# Designing a minibinder against a Peniophora stress-response barrel protein

A glycine, the one amino acid without a side chain, sits within a helix at this binding site, in the company of hydrophobic and charged residues. The target is a stress-response A/B barrel domain-containing protein from an unclassified Peniophora, and the binder is a helical protein of 87 residues. Every structure and binding effect described here comes from calculation, and none is an experimental result.

Target sequence: MPAVLRLAGWKYKEGTTDEQKLVAKDGLIRLYTDLAHLVNHDPIGGKNTSKLGLNKGLDIAFTVEFKSEEARDEFDTNPMHETLVKEFGQFVEDIFIFDLVKDDYGL

Starting binder: GVEELKAELERLIDEGRYREFYLVSVAISSAYWDGEMSKEDASELFRFSIDLLKAKGTPEAREALRRQVPLMLFDDEVFPEALAVLR

The predicted pose of the binder on its target:
């Protein structure tokens, strides 16, 4: 089964404090540590630094690589993931999720 | 109920079972977001956890509290209480 790369990004709601952003980011990173058996590496992420105006309003992006489609599905349905998504979601105005298999362009 | 969950949380900490303590805390958060538990009850349980871990005072208890903080984001009073203990 091929690995699945996840591209994710979000825009924070106005008024979200730096402390809230930090705690939410740390919770997300901890989740990948707790579920390290499902991924090929720790998340790689950061704030937008592109000046092209093509970030679609998103503030933050990250990527992870799930070991397989099954691993991605297990991660997404894990109760730790579901509850942290709800906790985080209260601060999110918009979110982008795009999952892909390397070199598979559907052609 | 709340009192049964408090007893379970305390027992897990007394026995050094911090992974299971975290999983019970995840279940409490899930119950709140699913509408199965009131905000008042969830917040009471998280405050109890803060007090319990603060009183235990070990490096392991402090790390356990750090793990709890993202689960407390739903409550703008409980969340800063946890941060104050970690400062």
């Amino acid at each position: 089964m091929p690995a699945v790369l996840r591209l994710a990004g979000w825009k924070y709601k106005e008024g979200t404090t730096d402390e809230q952003k930090l705690v939410a980011k740390d919770g997300l990173i901890r989740l990948y540590t707790d579920l390290a058996h499902l991924v090929n590496h720790d998340p790689i992420g950061g704030k937008n630094t592109s000046k092209l105006g093509l970030n679609k309003g998103l503030d933050i992006a990250f990527t992870v690589e799930f070991k397989s489609e099954e691993a991605r599905d297990e991660f997404d349905t894990n109760p730790m993931h579901e509850t942290l998504v709800k906790e985080f979601g209260q601060f999110v105005e918009d979110i982008f999720i795009f999952d892909l298999v390397k070199d598979d362009y559907g052609l | 109920g709340v009192e049964e969950l408090k007893a379970e949380l305390e027992r897990l900490i007394d026995e050094g079972r911090y992974r299971e303590f975290y999983l019970v805390s995840v279940a409490i958060s899930s119950a709140y977001w699913d509408g199965e538990m009131s905000k008042e009850d969830a917040s009471e349980l998280f405050r109890f956890s803060i007090d319990l871990l603060k009183a235990k005072g070990t490096p392991e208890a402090r790390e356990a509290l750090r793990r709890q903080v993202p689960l407390m984001l739903f409550d703008d009073e409980v969340f800063p209480e946890a941060l104050a203990v970690l400062r």

The glycine is the target's Gly27, in a helical stretch of the site running from Glu19 to Asp34. A second stretch runs from Pro79 to Phe91. Each variant is made from the running best, initially the starting binder, and compared with it.

## 1. Binder Leu83

Leucine 83, which lies against the target's Glu19 from the binder's fifth helix, goes to valine. Computed binding is essentially unchanged, and the starting design remains the running best. Valine still reaches Glu19, so the shorter side chain seems adequate here. Elsewhere, binder Trp33 gains a contact with target Gln90, to no evident benefit.

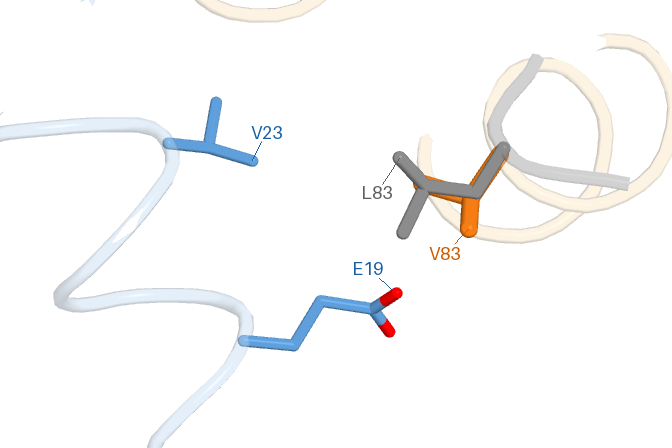
Leucine 83 to valine, with the old side chain in gray, the new one in orange, and target Glu19 and Val23 in blue. Each close-up shows one of several predicted models, with close polar atoms joined by dashes; some don't hold up in repeat predictions, and the text doesn't count them.

## 2. Binder Arg19 and Arg66

Arginine 19 goes to lysine and arginine 66 to serine. The first, in helix 2, forms a salt bridge with target Asp34; the second, in helix 4, has no steady contact with the target.

The pair comes out ahead in the prediction and becomes the running best. Neither new residue holds a target contact, so the gain comes despite a lost salt bridge. The contacts do not explain it, and neither mutation can be credited alone.

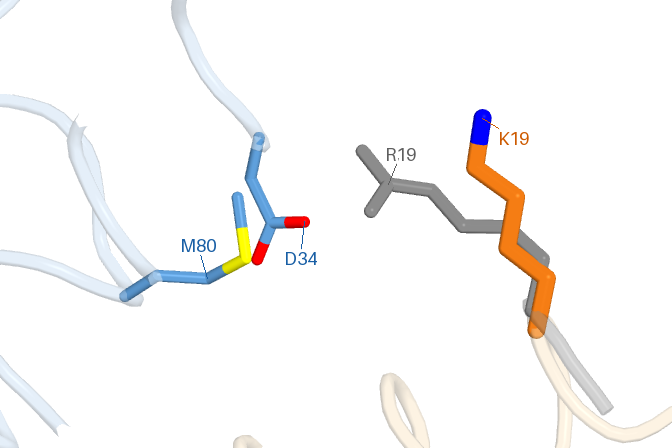
Arginine 19 to lysine, with target Asp34 and Met80.

## 3. Binder Pro70

Proline 70, in helix 4, rests against target Val23 and Gly27, and this variant makes it threonine. Computed binding goes down, so proline stays.

Threonine keeps Gly27 but loses Val23, and binder Ser29 loses its hydrogen bond to target Thr83. A glycine lets a partner approach the helix backbone closely, and proline's compact, nonpolar ring probably fits that shallow surface better than a branched side chain with a hydroxyl.

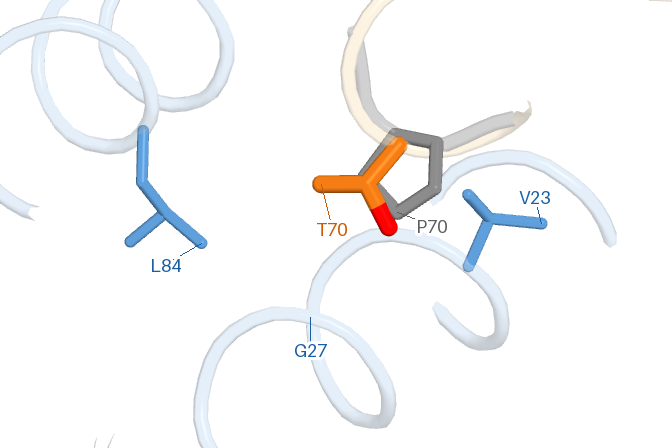
Proline 70 to threonine, with target Val23, Gly27 and Leu84.

## 4. Binder Pro70 and Phe74

Here proline 70 goes to aspartate and phenylalanine 74 to isoleucine. The proline covers target Val23 and Gly27, while Phe74, in the loop after helix 4, leans on target Glu87 and hydrogen bonds to it through the backbone.

The calculation strongly disfavors this variant, and both mutations are dropped. It yields no reliable placement of the binder. A carboxylate against valine could be costly, as could the loss of the aromatic ring, but the two effects cannot be separated.

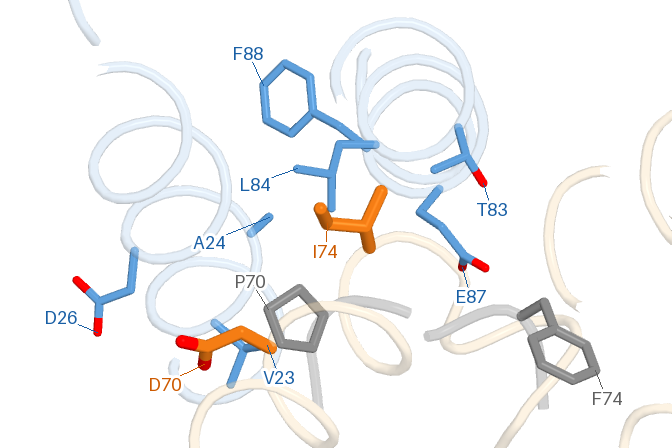
Proline 70 to aspartate and phenylalanine 74 to isoleucine, laid onto the earlier design's pose, with target residues including Val23, Leu84 and Glu87.

## 5. Binder Leu73 and Leu83

Leucine 73 goes to histidine, together with leucine 83 to valine. Leu83 touches target Glu19. Leu73, in helix 4, spans both stretches of the site, contacting target Gln20, Val23, Ala24, Glu87 and Phe91, with backbone hydrogen bonds to Glu87 and Gln90.

The variant ranks far worse in the prediction and is discarded. Its position on the target is uncertain. Since Val83 alone was neutral in the starting design, suspicion falls on the polar histidine ring, though it is not tested by itself.

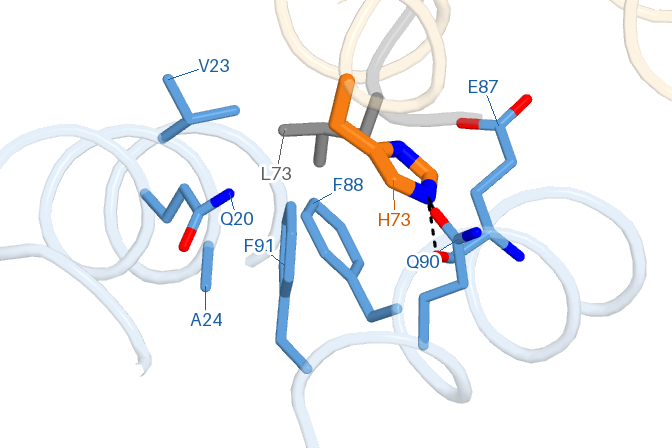
Leucine 73 to histidine, with target residues including Val23, Ala24, Glu87 and Phe91.

## 6. Binder Tyr22 and Pro70

This variant combines tyrosine 22 to phenylalanine with proline 70 to histidine. Tyr22 lies against target Met80 from helix 2, and Pro70 against target Val23 and Gly27.

A much weaker binder is expected, so the running best stands. The model cannot settle on a docking arrangement. Histidine may be too bulky for the approach to the glycine, although the missing tyrosine hydroxyl could also contribute.

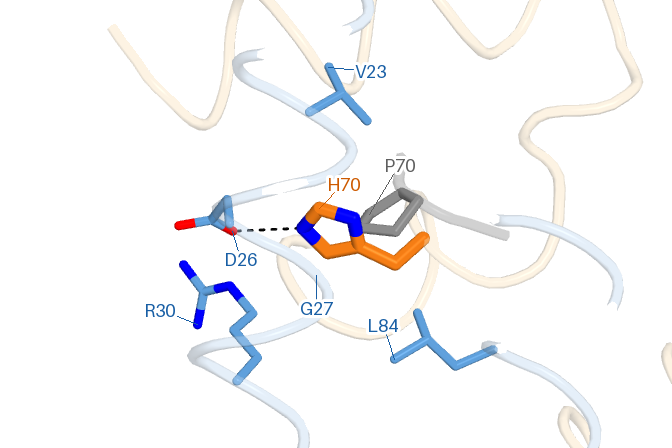
Proline 70 to histidine, with target residues including Val23, Gly27 and Arg30.

## 7. Binder Leu73

Leucine 73 alone goes to glutamate, at the spot bordered by target Val23, Ala24, Phe91, Gln20 and Glu87. Computed binding falls steeply, and the leucine is retained. There is no dependable complex to inspect, but the earlier geometry suggests that a carboxylate would be partly buried among nonpolar groups, with the like charge of Glu87 nearby.

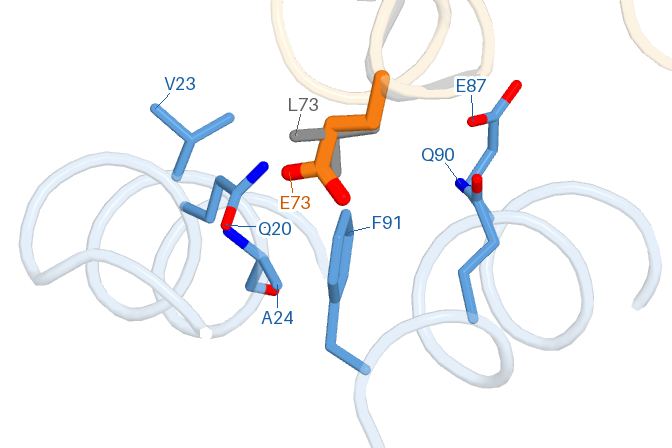
Leucine 73 to glutamate, laid onto the earlier design's pose, with target residues including Val23, Glu87 and Phe91.

## 8. Binder Asp51

Aspartate 51, a helix 3 residue with no lasting target contact, goes to serine. The calculation favors the mutation, and it joins the running best.

Serine makes no contact either. Elsewhere, binder Leu71 now meets target Met80, while the hydrogen bond from binder Ser29 to target Thr83 disappears. A small shift that adds hydrophobic contact could account for the gain, but the link to position 51 is indirect.

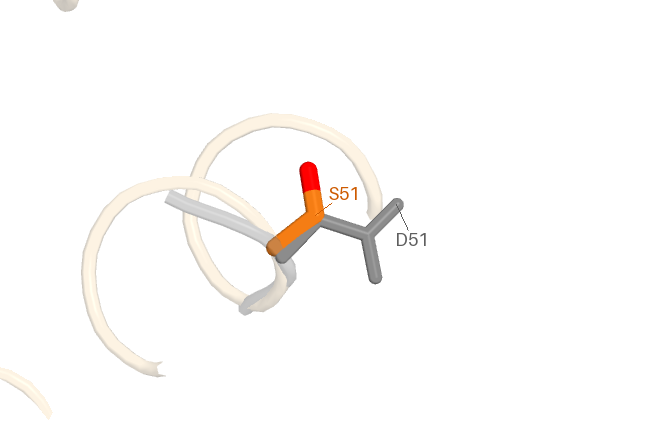
Aspartate 51 to serine, with no target residue close enough to be drawn.

## 9. Binder Phe74

Phenylalanine 74, whose ring and backbone both engage target Glu87, goes to arginine. This comes out far behind in the prediction and is not kept.

One might hope for a salt bridge, but the binder no longer docks convincingly. The flat ring may cover the glutamate's aliphatic portion or brace the binder's loop, jobs that a flexible arginine, or the isoleucine of variant 4, would do less well.

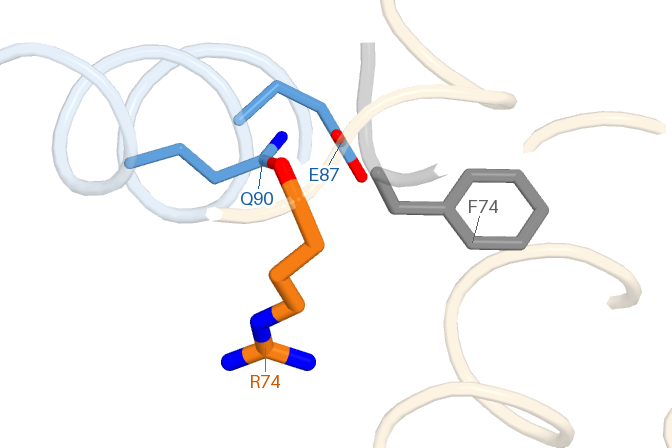
Phenylalanine 74 to arginine, with target Glu87 and Gln90.

## 10. Binder Leu73

Leucine 73 goes to tyrosine, amid its target neighbors Gln20, Val23, Ala24, Glu87 and Phe91. The calculation ranks the variant much worse, leaving the running best as it is. No trustworthy binding mode emerges. Tyrosine offers plenty of nonpolar surface, but its long, rigid ring and hydroxyl probably do not fit the space leucine fills.

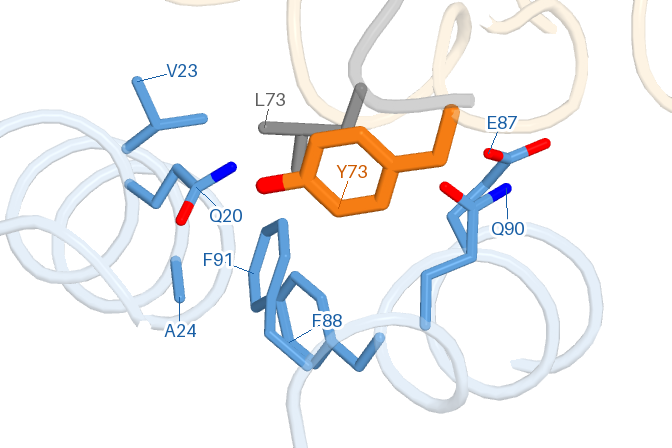
Leucine 73 to tyrosine, with target residues including Val23, Ala24, Glu87 and Phe91.

## 11. Binder Val26 and Pro70

Valine 26 and proline 70 both go to leucine. Val26 touches target Pro79 and Met80 from helix 2, and Pro70 sits over target Val23 and Gly27.

Computed binding drops sharply, and neither mutation is carried forward. The binder's placement is again unresolved. Both replacements are nonpolar but larger, so crowding at one or both positions is a reasonable guess.

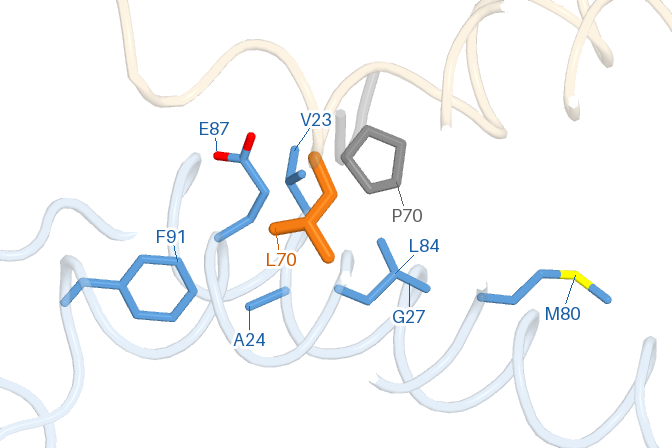
Proline 70 to leucine, with target residues including Val23, Gly27, Met80 and Leu84.

## 12. Binder Leu73

Leucine 73, nestled by target Val23, Ala24 and Phe91, goes to asparagine, which has a similar branched outline. The variant is strongly disfavored by the calculation and set aside.

The model finds no secure fit. An amide probably gives up water here without finding good hydrogen-bond partners. Taken with glutamate, tyrosine and histidine, this suggests the position needs both leucine's size and its nonpolar character.

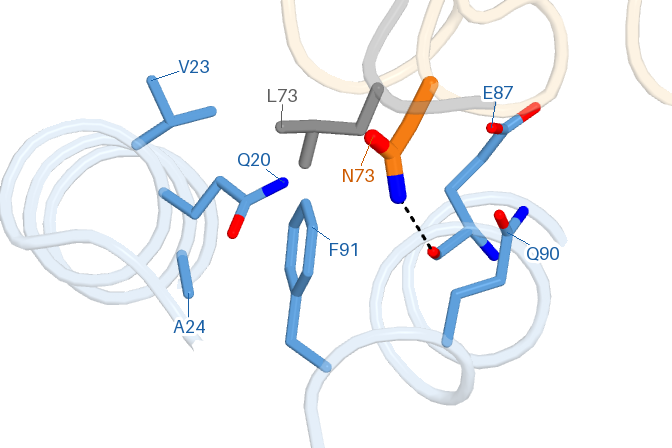
Leucine 73 to asparagine, with target residues including Gln20, Val23, Ala24 and Phe91.

## 13. Binder Phe79

Phenylalanine 79, in helix 5, covers target Glu19, Gln20 and Val23, and here becomes histidine. The result is expected to be a far weaker binder, so phenylalanine stays. With no well-defined complex the reason is an inference: the smaller, more polar ring is probably a poor cover for the valine and the aliphatic parts of its neighbors.

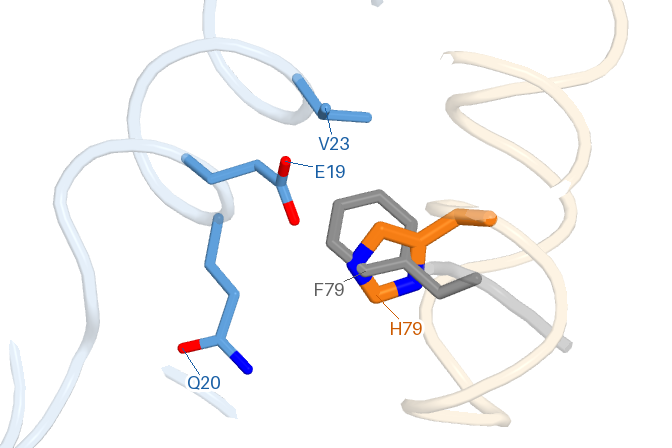
Phenylalanine 79 to histidine, with target Glu19, Gln20 and Val23.

## 14. Binder Tyr22 and Ser30

Two helix 2 residues change, tyrosine 22 to tryptophan and serine 30 to aspartate. The tyrosine contacts target Met80, and the serine hydrogen bonds to target Thr83.

The pair falls well behind in the prediction and is rejected. Tryptophan still touches Met80, and aspartate trades the hydrogen bond for a salt bridge with target Lys86. The added bulk or the cost of desolvating a charge may outweigh that bridge, but neither mutation can be singled out.

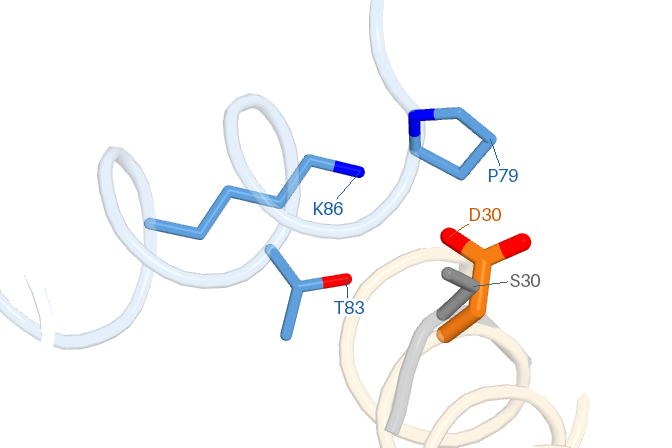
Serine 30 to aspartate, with target Pro79, Thr83 and Lys86.

## 15. Binder Leu23

Leucine 23 goes to glutamate at a helix 2 position that does not consistently touch the target. Computed binding goes up, making this the new running best.

Glutamate also stays clear of the target, but binder Ser29 regains its hydrogen bond to target Thr83. That may help, although variant 8 advanced while losing the same bond, so it is at most a partial explanation.

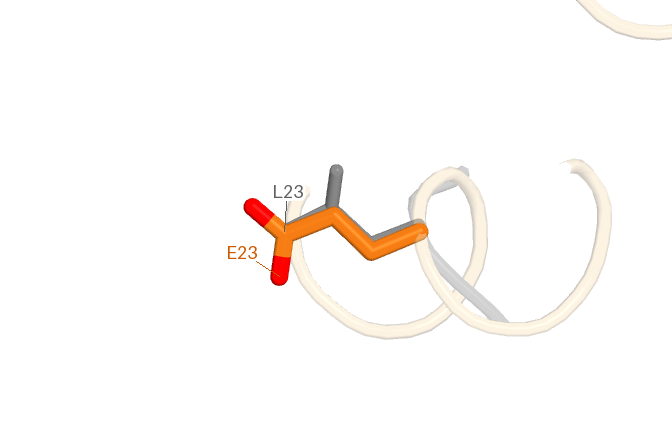
Leucine 23 to glutamate, with no target residue near enough to be shown.

## 16. Binder Arg67

Arginine 67, in helix 4, goes to methionine. The arginine forms a salt bridge with target Asp34 while lying against target Arg30, close to a like charge.

The variant ranks worse in the calculation, and arginine is kept. Methionine preserves the Arg30 contact and removes the repulsion, but it cannot pair with Asp34. The salt bridge appears to be worth more than the repulsion costs.

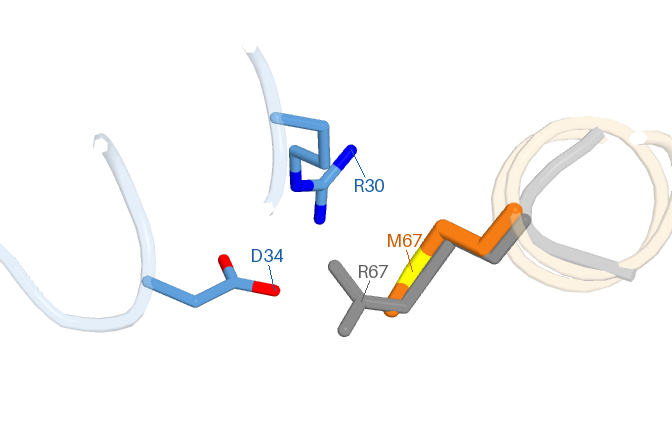
Arginine 67 to methionine, with target Arg30 and Asp34.

## 17. Binder Glu36

Glutamate 36, a loop residue with no steady hold on the target, goes to lysine. The prediction hardly moves, and the running best is unchanged. Lysine finds no partner either, which is probably why the charge reversal matters so little.

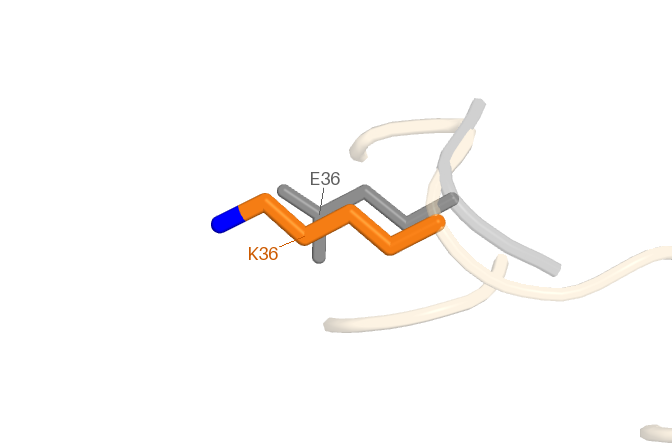
Glutamate 36 to lysine, with no target residue within drawing range.

## 18. Binder Glu20 and Leu83

Glutamate 20 goes to alanine, along with leucine 83 to valine. Glu20, in helix 2, makes no regular target contact, and Leu83 touches target Glu19.

The calculation puts this variant far behind, and it is dropped. Valine keeps Glu19 and alanine has no target contact, while binder Ser29 loses its bond to target Thr83. That seems too little to explain the fall. The earlier neutrality of Val83 hints at Ala20 or the combination, but the background has changed since.

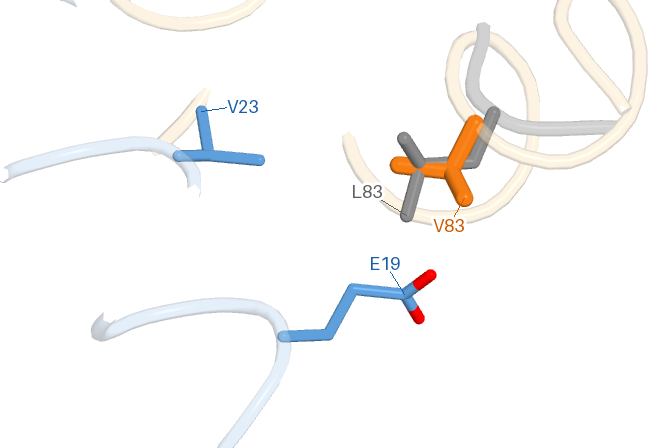
Leucine 83 to valine, with target Glu19 and Val23.

## 19. Binder Leu52

Leucine 52, in helix 3 and without a stable target contact, goes to arginine. Computed binding stays about level, so the mutation is not adopted. Arginine makes no contact of its own, consistent with a position outside the interface.

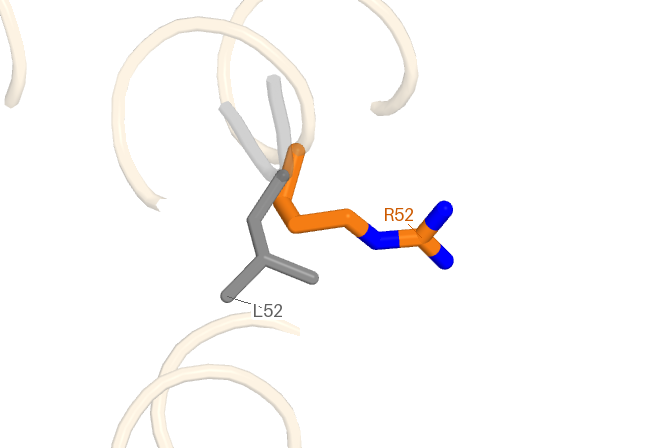
Leucine 52 to arginine, with no target residue close enough to appear.

## What this target asks of a binder

The best design overall is variant 15, which carries arginine 19 to lysine, leucine 23 to glutamate, aspartate 51 to serine and arginine 66 to serine. It ranks far better than the start in the prediction, and its interface is modelled with confidence.

Final binder: GVEELKAELERLIDEGRYKEFYEVSVAISSAYWDGEMSKEDASELFRFSISLLKAKGTPEAREALSRQVPLMLFDDEVFPEALAVLR

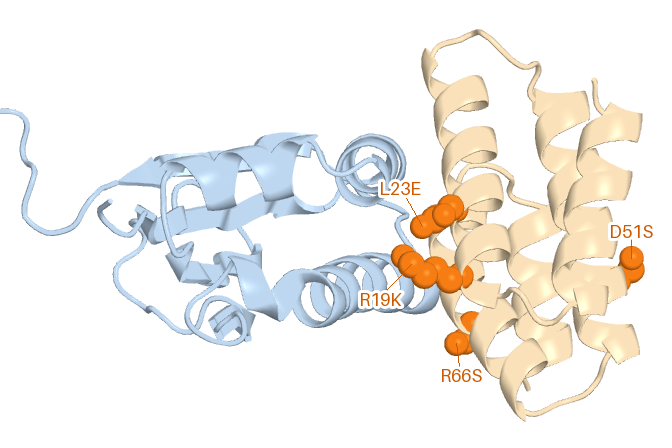
The final complex, with the target in pale blue, the binder in pale orange, and side chains that differ from the start as orange spheres.

None of the retained mutations makes a steady target contact, so the predicted gains appear to be indirect. At the interface itself, the predictions favor keeping a closely fitted, nonpolar center. That means a compact proline at binder position 70 over target Val23 and Gly27, and a leucine at 73 between target Val23, Ala24 and Phe91. Phenylalanines are preferred at binder 74, against target Glu87, and at 79, across target Glu19, Gln20 and Val23.

Around this center, the modelled binder covers target Met80 with Tyr22, Val26 and Leu71, and meets target Lys86, Glu87 and Gln90 with Trp33, though none of these is varied alone. Binder Ser29 hydrogen bonds to target Thr83, and binder Glu63 and Arg87 pair with target Arg30 and Glu19. The predictions favor arginine over methionine at binder 67, where it bridges to target Asp34.

They argue against polar, charged or oversized replacements at binder positions 70, 73, 74 and 79, and against assuming that an extra salt bridge means a gain. Binder positions 36 and 52 tolerate the charged residues tried, but even away from the target, mutations can shift computed binding and need checking individually.